Substitutions in a minibinder against ADP-ribose glycohydrolase OARD1

The target, OARD1 from birds (Neognathae): MRTRRCGSTLILSRVLQVPPLSVSRTRFRGATEAFTIAHVTMATHVQEQGEQIKCVKGDLFSCPPTDALAHCISEDCRMGAGIAVLFKKKFGGVQELLDQQKKTGEVAVLQRDDRYIYYLITKKKVSHKPTYEDMRKSLEAMKTHCLNNGVTDISMPKIGCGLDRLDWDKVSAILGEVFEGTDIKITVYTL

The starting binder, 64 residues long: DIYDELMNSMSEEQRKILEELHEEDPEDAEEFIKDYFLQKYGDELENPDEVWEEVKEEFKEDFQ

Here is the predicted structure of the unmutated complex.
């Protein structure tokens, strides 16, 4: 997935053809058959690898207005630092989020302008550091909400990688693992 | 200059929000820009905390 396109390597079952490509009975006379088979396999392989998670350099809020958005906050919903401030300014809803009483490992949700805004609850207080396990749990909760509500496209920043000091390689691997097997597309906006 | 690159990577809306944060509480504004700095340069720099101290001083001077 784009954890692959963001510099990560993803594992997928995109090579479904017989392993002995060179001994396939589908070879034509001469080199044409081998070239054709290799070309088709390469094209299919690249197409599937390239689509679920991608990185885009730019402003997150320039994403398609129909995309769901996601970012991380603490249980206290303070949203006083980093990109959380932008979400607070743009969408408000601090009391609405507090009323949901979500805990670390869960997700709070606002609906704005006919799209969902996901608030991954990854830590108890704003000054704490999230764990990868709580990040994974929150992402699983978001996936479940997406599947139940028909969300197919999510835009997000490099979650966990600013003040939270998580390693993007590990976070992006978790993203790929959680969303594997779904048709949900994730776009990660980098600066 | 890393500070200049960082500020140029922000949209006008983001800079306006940073200015509003600074008027409300300069420490919140500092954390806002630190988050952006770490997202952009944290993986690229061997010593991001040292570089951040320089960027932080430029931010303080620019907004004073």
């Amino acid at each position: 997935m784009r954890t692959r396109r963001c510099g990560s390597t993803l594992i997928l079952s995109r090579v479904l053809q017989v392993p002995p490509l060179s001994v396939s009975r589908t070879r034509f006379r001469g080199a044409t058959e081998a070239f054709t088979i290799a070309h088709v396999t390469m094209a299919t392989h690249v197409q599937e690898q390239g689509e679920q998670i991608k990185c885009v350099k730019g402003d997150l809020f320039s994403c398609p207005p129909t995309d769901a958005l996601a970012h991380c906050i603490s249980e206290d919903c303070r949203m006083g630092a980093g990109i959380a401030v932008l979400f607070k300014k743009k969408f408000g809803g601090v009391q609405e989020l507090l009323d949901q009483q979500k805990k670390t490992g869960e997700v709070a949700v606002l609906q704005r302008d006919d799209r969902y805004i996901y608030y991954l609850i990854t830590k108890k207080k704003v000054s704490h550091k999230p764990t990868y396990e709580d990040m994974r749990k929150s992402l699983e909760a978001m996936k479940t909400h997406c599947l139940n509500n028909g969300v197919t496209d999510i835009s997000m920043p490099k979650i966990g990688c600013g003040l939270d000091r998580l390693d993007w390689d590990k976070v992006s691997a978790i993203l790929g693992e959680v969303f594997e097997g779904t048709d949900i597309k994730i776009t990660v906006y980098t600066l | 200059d890393i500070y200049d690159e960082l500020m140029n990577s922000m949209s006008e809306e983001q800079r306006k929000i940073l200015e509003e944060l600074h008027e409300e509480d300069p420490e919140d504004a500092e954390e806002f820009i630190k988050d952006y700095f770490l997202q952009k340069y944290g993986d690229e720099l061997e010593n991001p905390d040292e570089v951040w101290e320089e960027v932080k001083e430029e931010f303080k001077e620019d907004f004073q």

The site combined a hydrophobic patch with a basic rim. Target Ile83, Val85 and Leu86 formed a helical surface next to two loops, one carrying Gly82 and the other Gly162 and Leu163, with the C-terminal Leu191 nearby. Around them lay target Lys57, Lys89, Lys90, Lys158 and Arg165. The starting binder covered this area with its second and third helices.

All structures and binding outcomes described here came from computation, and none was measured. Each variant was built on the best design so far, called the baseline, and compared with it. Substitutions were always in the binder.

Variant 1. Gln14 to His left predicted affinity about where it was. Both side chains reached from helix 2 to rest against target Leu86, so the imidazole apparently offered nothing beyond what the amide supplied. The starting design remained the baseline.

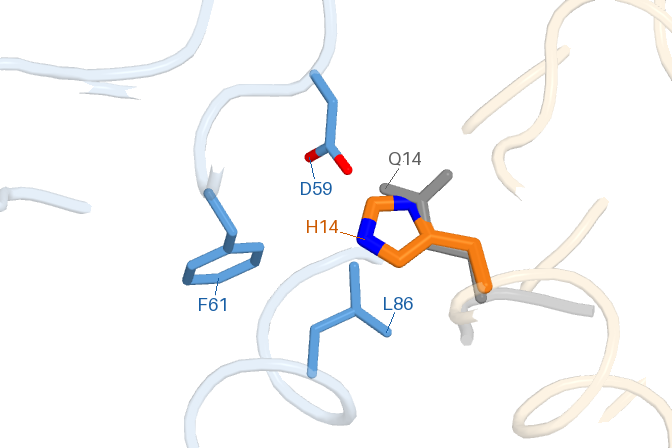
Gln14 to His near target Asp59, Phe61 and Leu86, with the old side chain in gray, the new one in orange and target residues in blue. Dashes in these pictures mark polar contacts in a single prediction; the text counts only contacts that most of the models share.

Variant 2. Gln14 to Asn gave a design about as likely to bind as the baseline, by the model. Although one methylene shorter, asparagine still reached target Leu86, suggesting some tolerance for polar side chains of different shapes. Gln14 was retained.

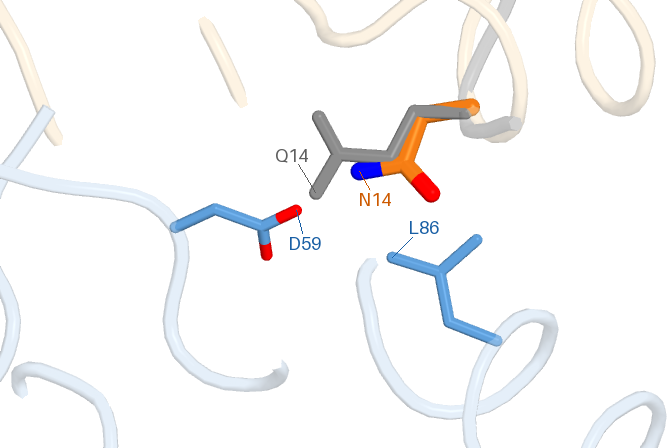
Gln14 to Asn, shown with target Asp59 and Leu86.

Variant 3. Asp28 to Pro was predicted neither to stabilize nor to destabilize the complex appreciably, and was not kept. Either residue, early in helix 3, only grazed target Gly80. Proline is often tolerated in the first turn of a helix, which may explain why it cost so little.

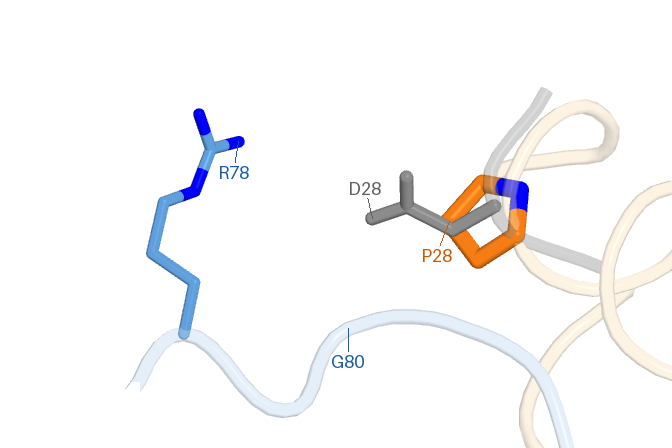
Asp28 to Pro, with target Arg78 and Gly80.

Variant 4. With Leu21 to Tyr and Tyr36 to Val, predicted affinity fell. In the baseline, Leu21 on helix 2 lay against target Val85, and Tyr36 on helix 3 against target Leu191. The variant could not be placed reliably, so its contacts were unknown. Crowding at position 21 or lost reach at 36 could each have been responsible, and both substitutions were dropped.

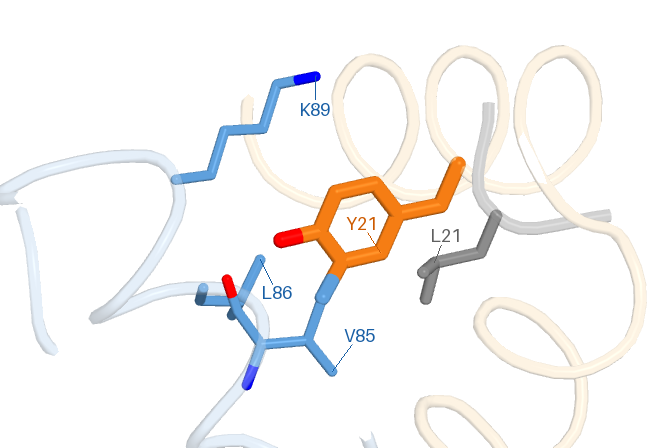
Leu21 to Tyr, with target Val85, Leu86 and Lys89.

Variant 5. Phe32 to Tyr, Asp35 to His, Asp43 to Leu and Asp49 to Ser together made the design less likely to bind, by the model. Phe32 had covered target Gly82, Val85 and Leu86, while Asp35 had hydrogen-bonded to the backbone of target Ile83 and Leu163. Binder Asp43 and, on helix 4, Asp49 had formed salt bridges with target Lys158 and Arg165, respectively. No dependable binding mode emerged. Removing three carboxylates from a face that met a basic site was a plausible cause, though no single substitution could be blamed. The baseline stood.

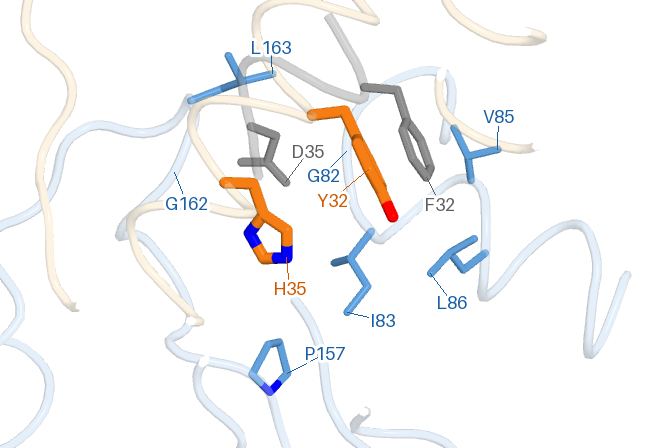
Asp35 to His and Phe32 to Tyr, overlaid on the baseline pose, with target Gly82, Ile83, Val85, Leu86 and Leu163.

Variant 6. Gln64 to Ser made no real difference to predicted affinity. The binder's last residue had no persistent contact with the target in either form, and the substitution was set aside.

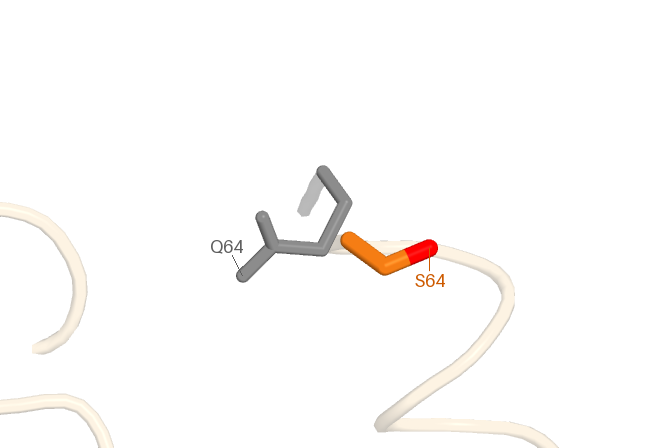
Gln64 to Ser, with no target residue near enough to draw.

Variant 7. The combination of Lys34 to Trp, Asp35 to Val, Tyr36 to Met and Leu38 to Tyr was predicted to destabilize the complex. The original helix 3 residues had between them contacted target Gly82, Gly162, Leu163, Arg165 and Leu191, whereas the variant's position on the target was uncertain. A valine side chain cannot make the hydrogen bonds that Asp35 had made to the target backbone, which made it a reasonable suspect among the four. None was carried forward.

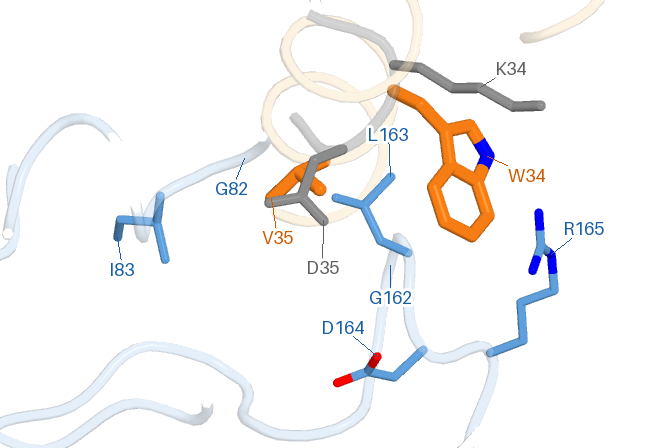
Asp35 to Val and Lys34 to Trp, with target Gly82, Ile83, Leu163 and Arg165.

Variant 8. Gln39 to Met raised predicted affinity sharply. From helix 3, the glutamine had only brushed target Pro157, Lys158, Cys161, Gly162 and Leu191, whereas methionine settled against target Lys158. A flexible, nonpolar side chain probably suited the aliphatic part of that lysine, and avoided the cost of partly burying an amide. Elsewhere, binder Ser9 met target Leu191 and binder Ser11 contacted and hydrogen-bonded to target Asp59, while binder Glu13 lost its salt bridge to target Lys90. This variant became the baseline.

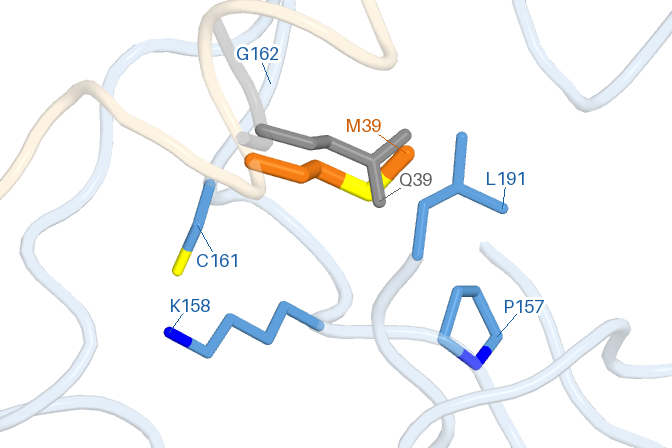
Gln39 to Met among target Pro157, Lys158, Cys161, Gly162 and Leu191.

Variant 9. Glu20 to Tyr with Met39 to Ile left the design far less likely to bind, by the model. Glu20 on helix 2 had paired with target Lys89, and Met39 had leaned on target Lys158. There was no trustworthy structure of the new complex. Tyrosine lacks the charge for that salt bridge, and β-branched isoleucine lacks methionine's reach, so either might have done the damage. Glu20 and Met39 stayed.

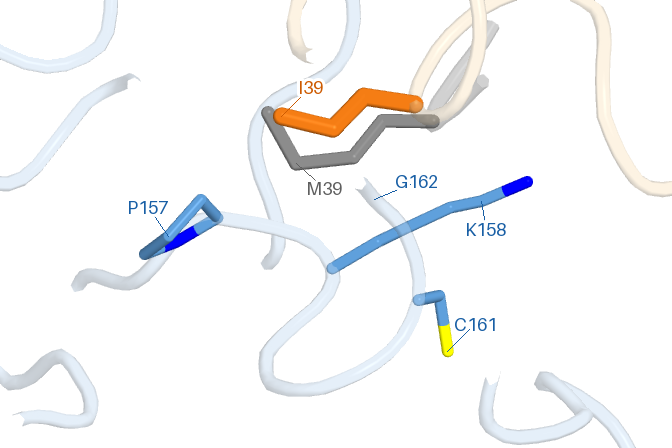
Met39 to Ile, overlaid on the baseline pose, with target Pro157, Lys158, Cys161 and Gly162.

Variant 10. After Glu23 to Lys and Glu31 to Tyr, predicted affinity fell steeply. Position 23 on helix 2 made no lasting target contact before or after. Glu31 on helix 3 had skimmed target Ala81, Gly82 and Leu163, and tyrosine made fuller contact with that leucine. Binder Phe32 also gained target Val85, but binder Ser9 and Ser11 lost their hold on target Leu191 and Asp59. The ring may have shifted the binder, or the reduced negative charge may have suited the basic site poorly. The pair was discarded.

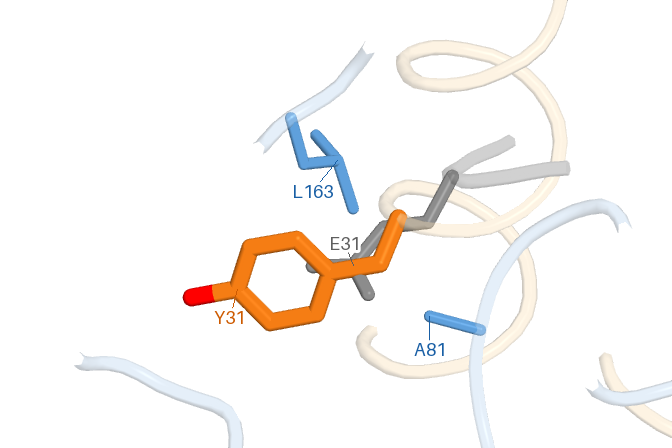
Glu31 to Tyr, with target Ala81 and Leu163.

Variant 11. Tyr36 to Phe was predicted to stabilize the complex. Both rings sat against target Ile83, Leu86 and Leu191, and the only contact to change was the loss of one between binder Leu38 and target Leu163. The contacts alone therefore did not explain the gain. Most likely, three aliphatic neighbours made a poor environment for the tyrosine hydroxyl. Phe36 joined Met39 in the baseline.

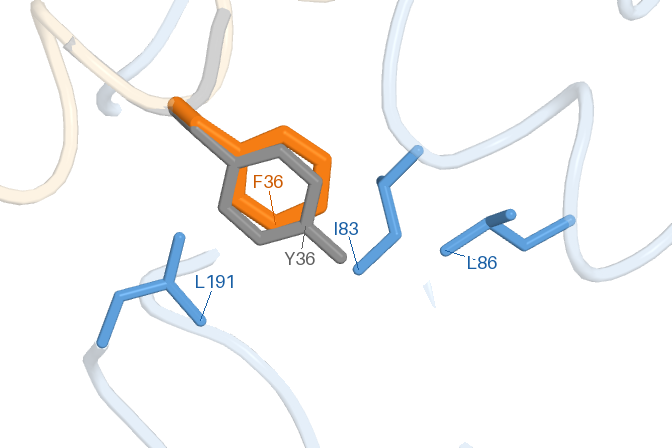
Tyr36 to Phe beside target Ile83, Leu86 and Leu191.

Variant 12. Gln14 to Phe with Leu38 to Val brought a large fall in predicted affinity. In this baseline Gln14 hydrogen-bonded to target Asp59. Phenylalanine gave up that bond while touching target Asp59, Phe61, Leu86 and Leu191, and Val38 kept the leucine's contacts with target Gly162 and Arg165. Binder Glu13 regained target Lys90, but binder Glu31 and Phe32 lost target Ala81 and Gly82, respectively. Covering a carboxylate with a nonpolar ring may have been costly, as may valine's low helix propensity. Neither substitution was kept.

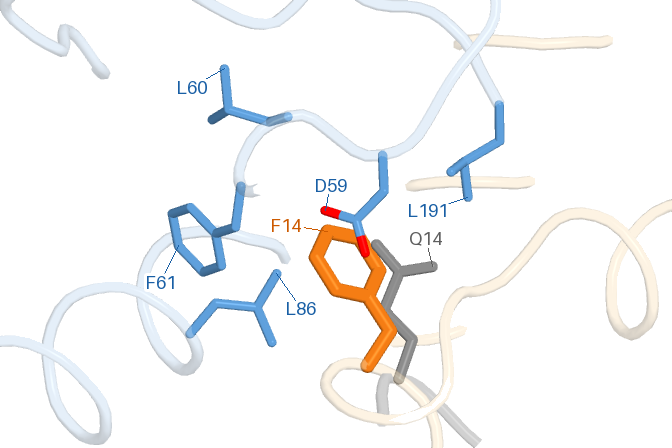
Gln14 to Phe, with target Asp59, Leu60, Phe61, Leu86 and Leu191.

Variant 13. Gln14 to Asn and Leu38 to Tyr made the design more likely to bind, by the model. Asn14 preserved the hydrogen bond to target Asp59 and lay against target Leu86, while Tyr38 took over the contacts with target Gly162 and Arg165. Binder Met39 gained target Ile83, although binder Ser11 and Glu31 lost their packing against target Asp59 and Ala81. Aromatic rings often sit well against glycine backbone and arginine, so tyrosine was an attractive explanation. Asn14, however, had been neutral only on an earlier baseline and might have contributed here. Both were carried forward.

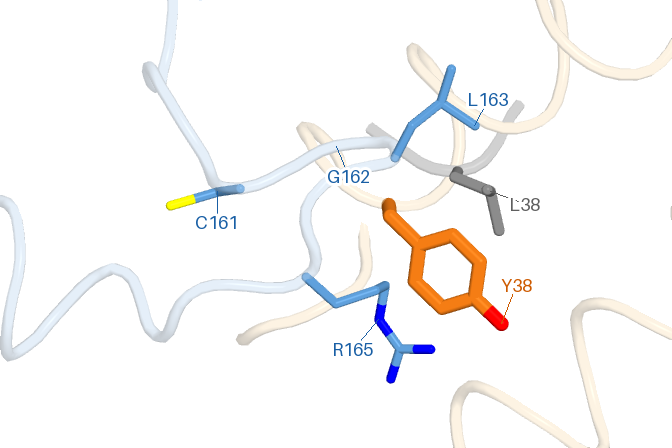
Leu38 to Tyr, with target Cys161, Gly162, Leu163 and Arg165.

Variant 14. Ser11 to Asp with Asp43 to Gly was predicted to destabilize the complex severely. Ser11, in the loop before helix 2, had hydrogen-bonded to target Asp59, and Asp43 on helix 3 had paired with target Lys158. The model found no convincing placement for the variant. An aspartate at 11 could have repelled target Asp59, while glycine at 43 would have removed the salt bridge and perhaps loosened the helix. The baseline was unchanged.

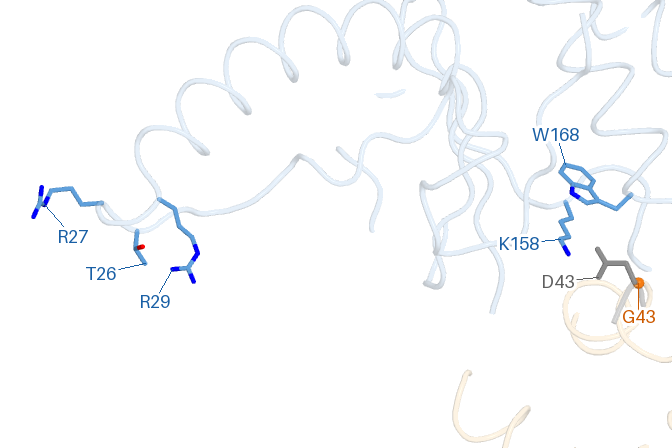
Asp43 to Gly, with target Thr26, Arg27, Arg29, Lys158 and Trp168.

Variant 15. When Met10 to Leu, Asn14 to Ser, Ile17 to Val and Lys34 to Glu were made together, predicted affinity rose. Loop position 10 still only grazed target Leu191, and Val17 on helix 2 maintained the contacts with target Leu86 and Lys89. Ser14 scarcely reached the target, and binder positions 11 and 14 both lost their hydrogen bonds to target Asp59. Glu34 stayed against target Leu163 and formed a salt bridge with target Arg165, which lost binder Asp49 as a partner. Binder Glu31 and Met39 picked up target Leu163 and Pro157, respectively. The charge reversal beside an arginine was the most natural explanation, but it was never tested alone. All four entered the baseline.

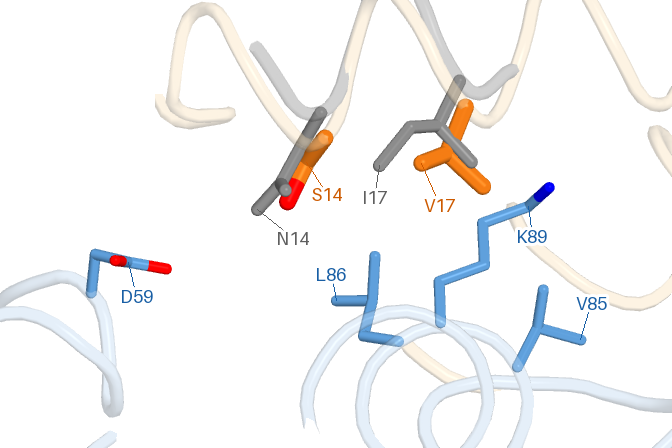
Ile17 to Val and Asn14 to Ser, with target Asp59, Val85, Leu86 and Lys89.

Variant 16. With Phe32 to Val and Asp43 to Ile, binding became much less likely, by the model. Phe32 had rested on target Gly82 and Leu86, and Asp43 had bridged to target Lys158 while touching target Trp168. The new complex was too uncertain for its contacts to be read. Valine probably could not span the surface that the ring had covered, and isoleucine offered no charge to the lysine. Both were rejected.

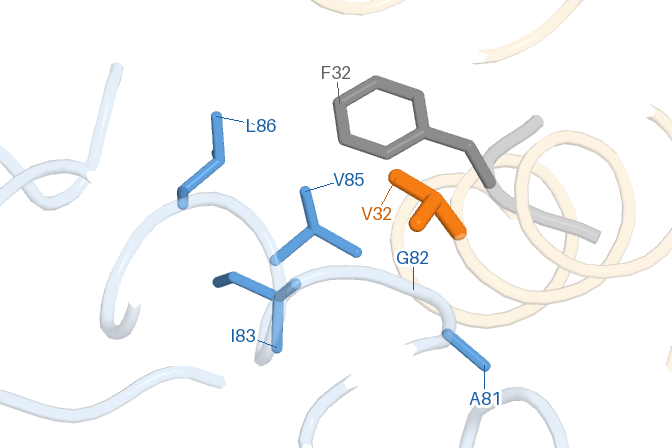
Phe32 to Val, overlaid on the baseline pose, with target Ala81, Gly82, Ile83, Val85 and Leu86.

Variant 17. Phe36 to Met together with Asp43 to Met lowered predicted affinity greatly. Met36 still met target Ile83 and Leu191 but no longer Leu86. Met43 lay against target Asp169, giving up the salt bridge to target Lys158 and the contact with target Trp168. Binder Met39 also came away from target Pro157 and Lys158, and binder Glu31 from target Leu163. The disturbance thus seemed to spread along helix 3, though either substitution could have started it. The baseline held.

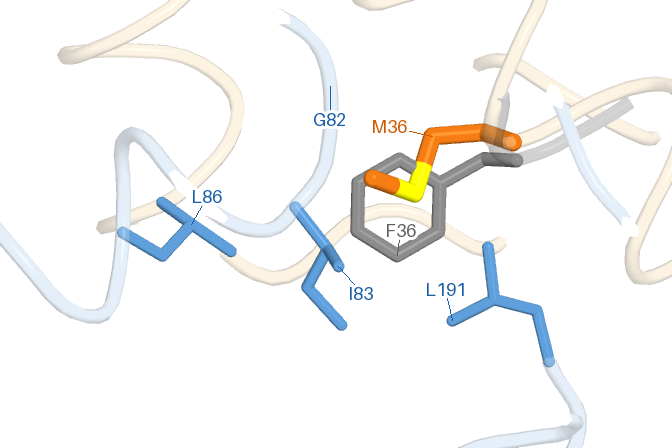
Phe36 to Met, with target Gly82, Ile83, Leu86 and Leu191.

The best design overall was variant 15, with a predicted affinity far above that of the start. It carried Met10 to Leu, Gln14 to Ser, Ile17 to Val, Lys34 to Glu, Tyr36 to Phe, Leu38 to Tyr and Gln39 to Met.

Its sequence: DIYDELMNSLSEESRKVLEELHEEDPEDAEEFIEDFFYMKYGDELENPDEVWEEVKEEFKEDFQ

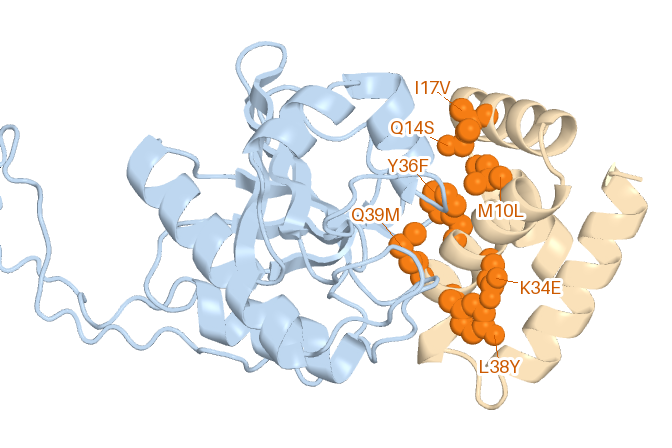
The whole final complex, with the target in pale blue, the binder in pale orange and side chains that differ from the start as orange spheres.

The predictions favored a binder whose third helix carried most of the interface, with nonpolar side chains fitted to the hydrophobic surface. The firmest evidence came from single substitutions: methionine at 39, which finally lay against target Ile83, Pro157 and Lys158, and phenylalanine at 36, against target Ile83, Leu86 and Leu191. The best design also placed aromatic rings at 32, over target Gly82 and Leu86, and at 38, over target Gly162 and Arg165. From helix 2, aliphatic residues at 17 and 21 covered target Leu86 and Val85.

Alongside that packing, the predictions favored acidic side chains. Binder Asp35 hydrogen-bonded to the backbone of target Ile83 and Leu163, while binder Glu13, Glu20, Glu34 and Asp43 paired with target Lys90, Lys89, Arg165 and Lys158, respectively. Position 14 accepted several polar residues. Predicted affinity fell whenever Phe32, Asp35 or Asp43 was replaced, and when a ring was added as phenylalanine at 14 or tyrosine at 20, 21 or 31. Those substitutions always came with others, so the case against each was circumstantial. Taken together, the predictions argued against trading away the carboxylates that faced this basic site, shrinking the central aromatic residues, or adding bulk merely to touch more of the target.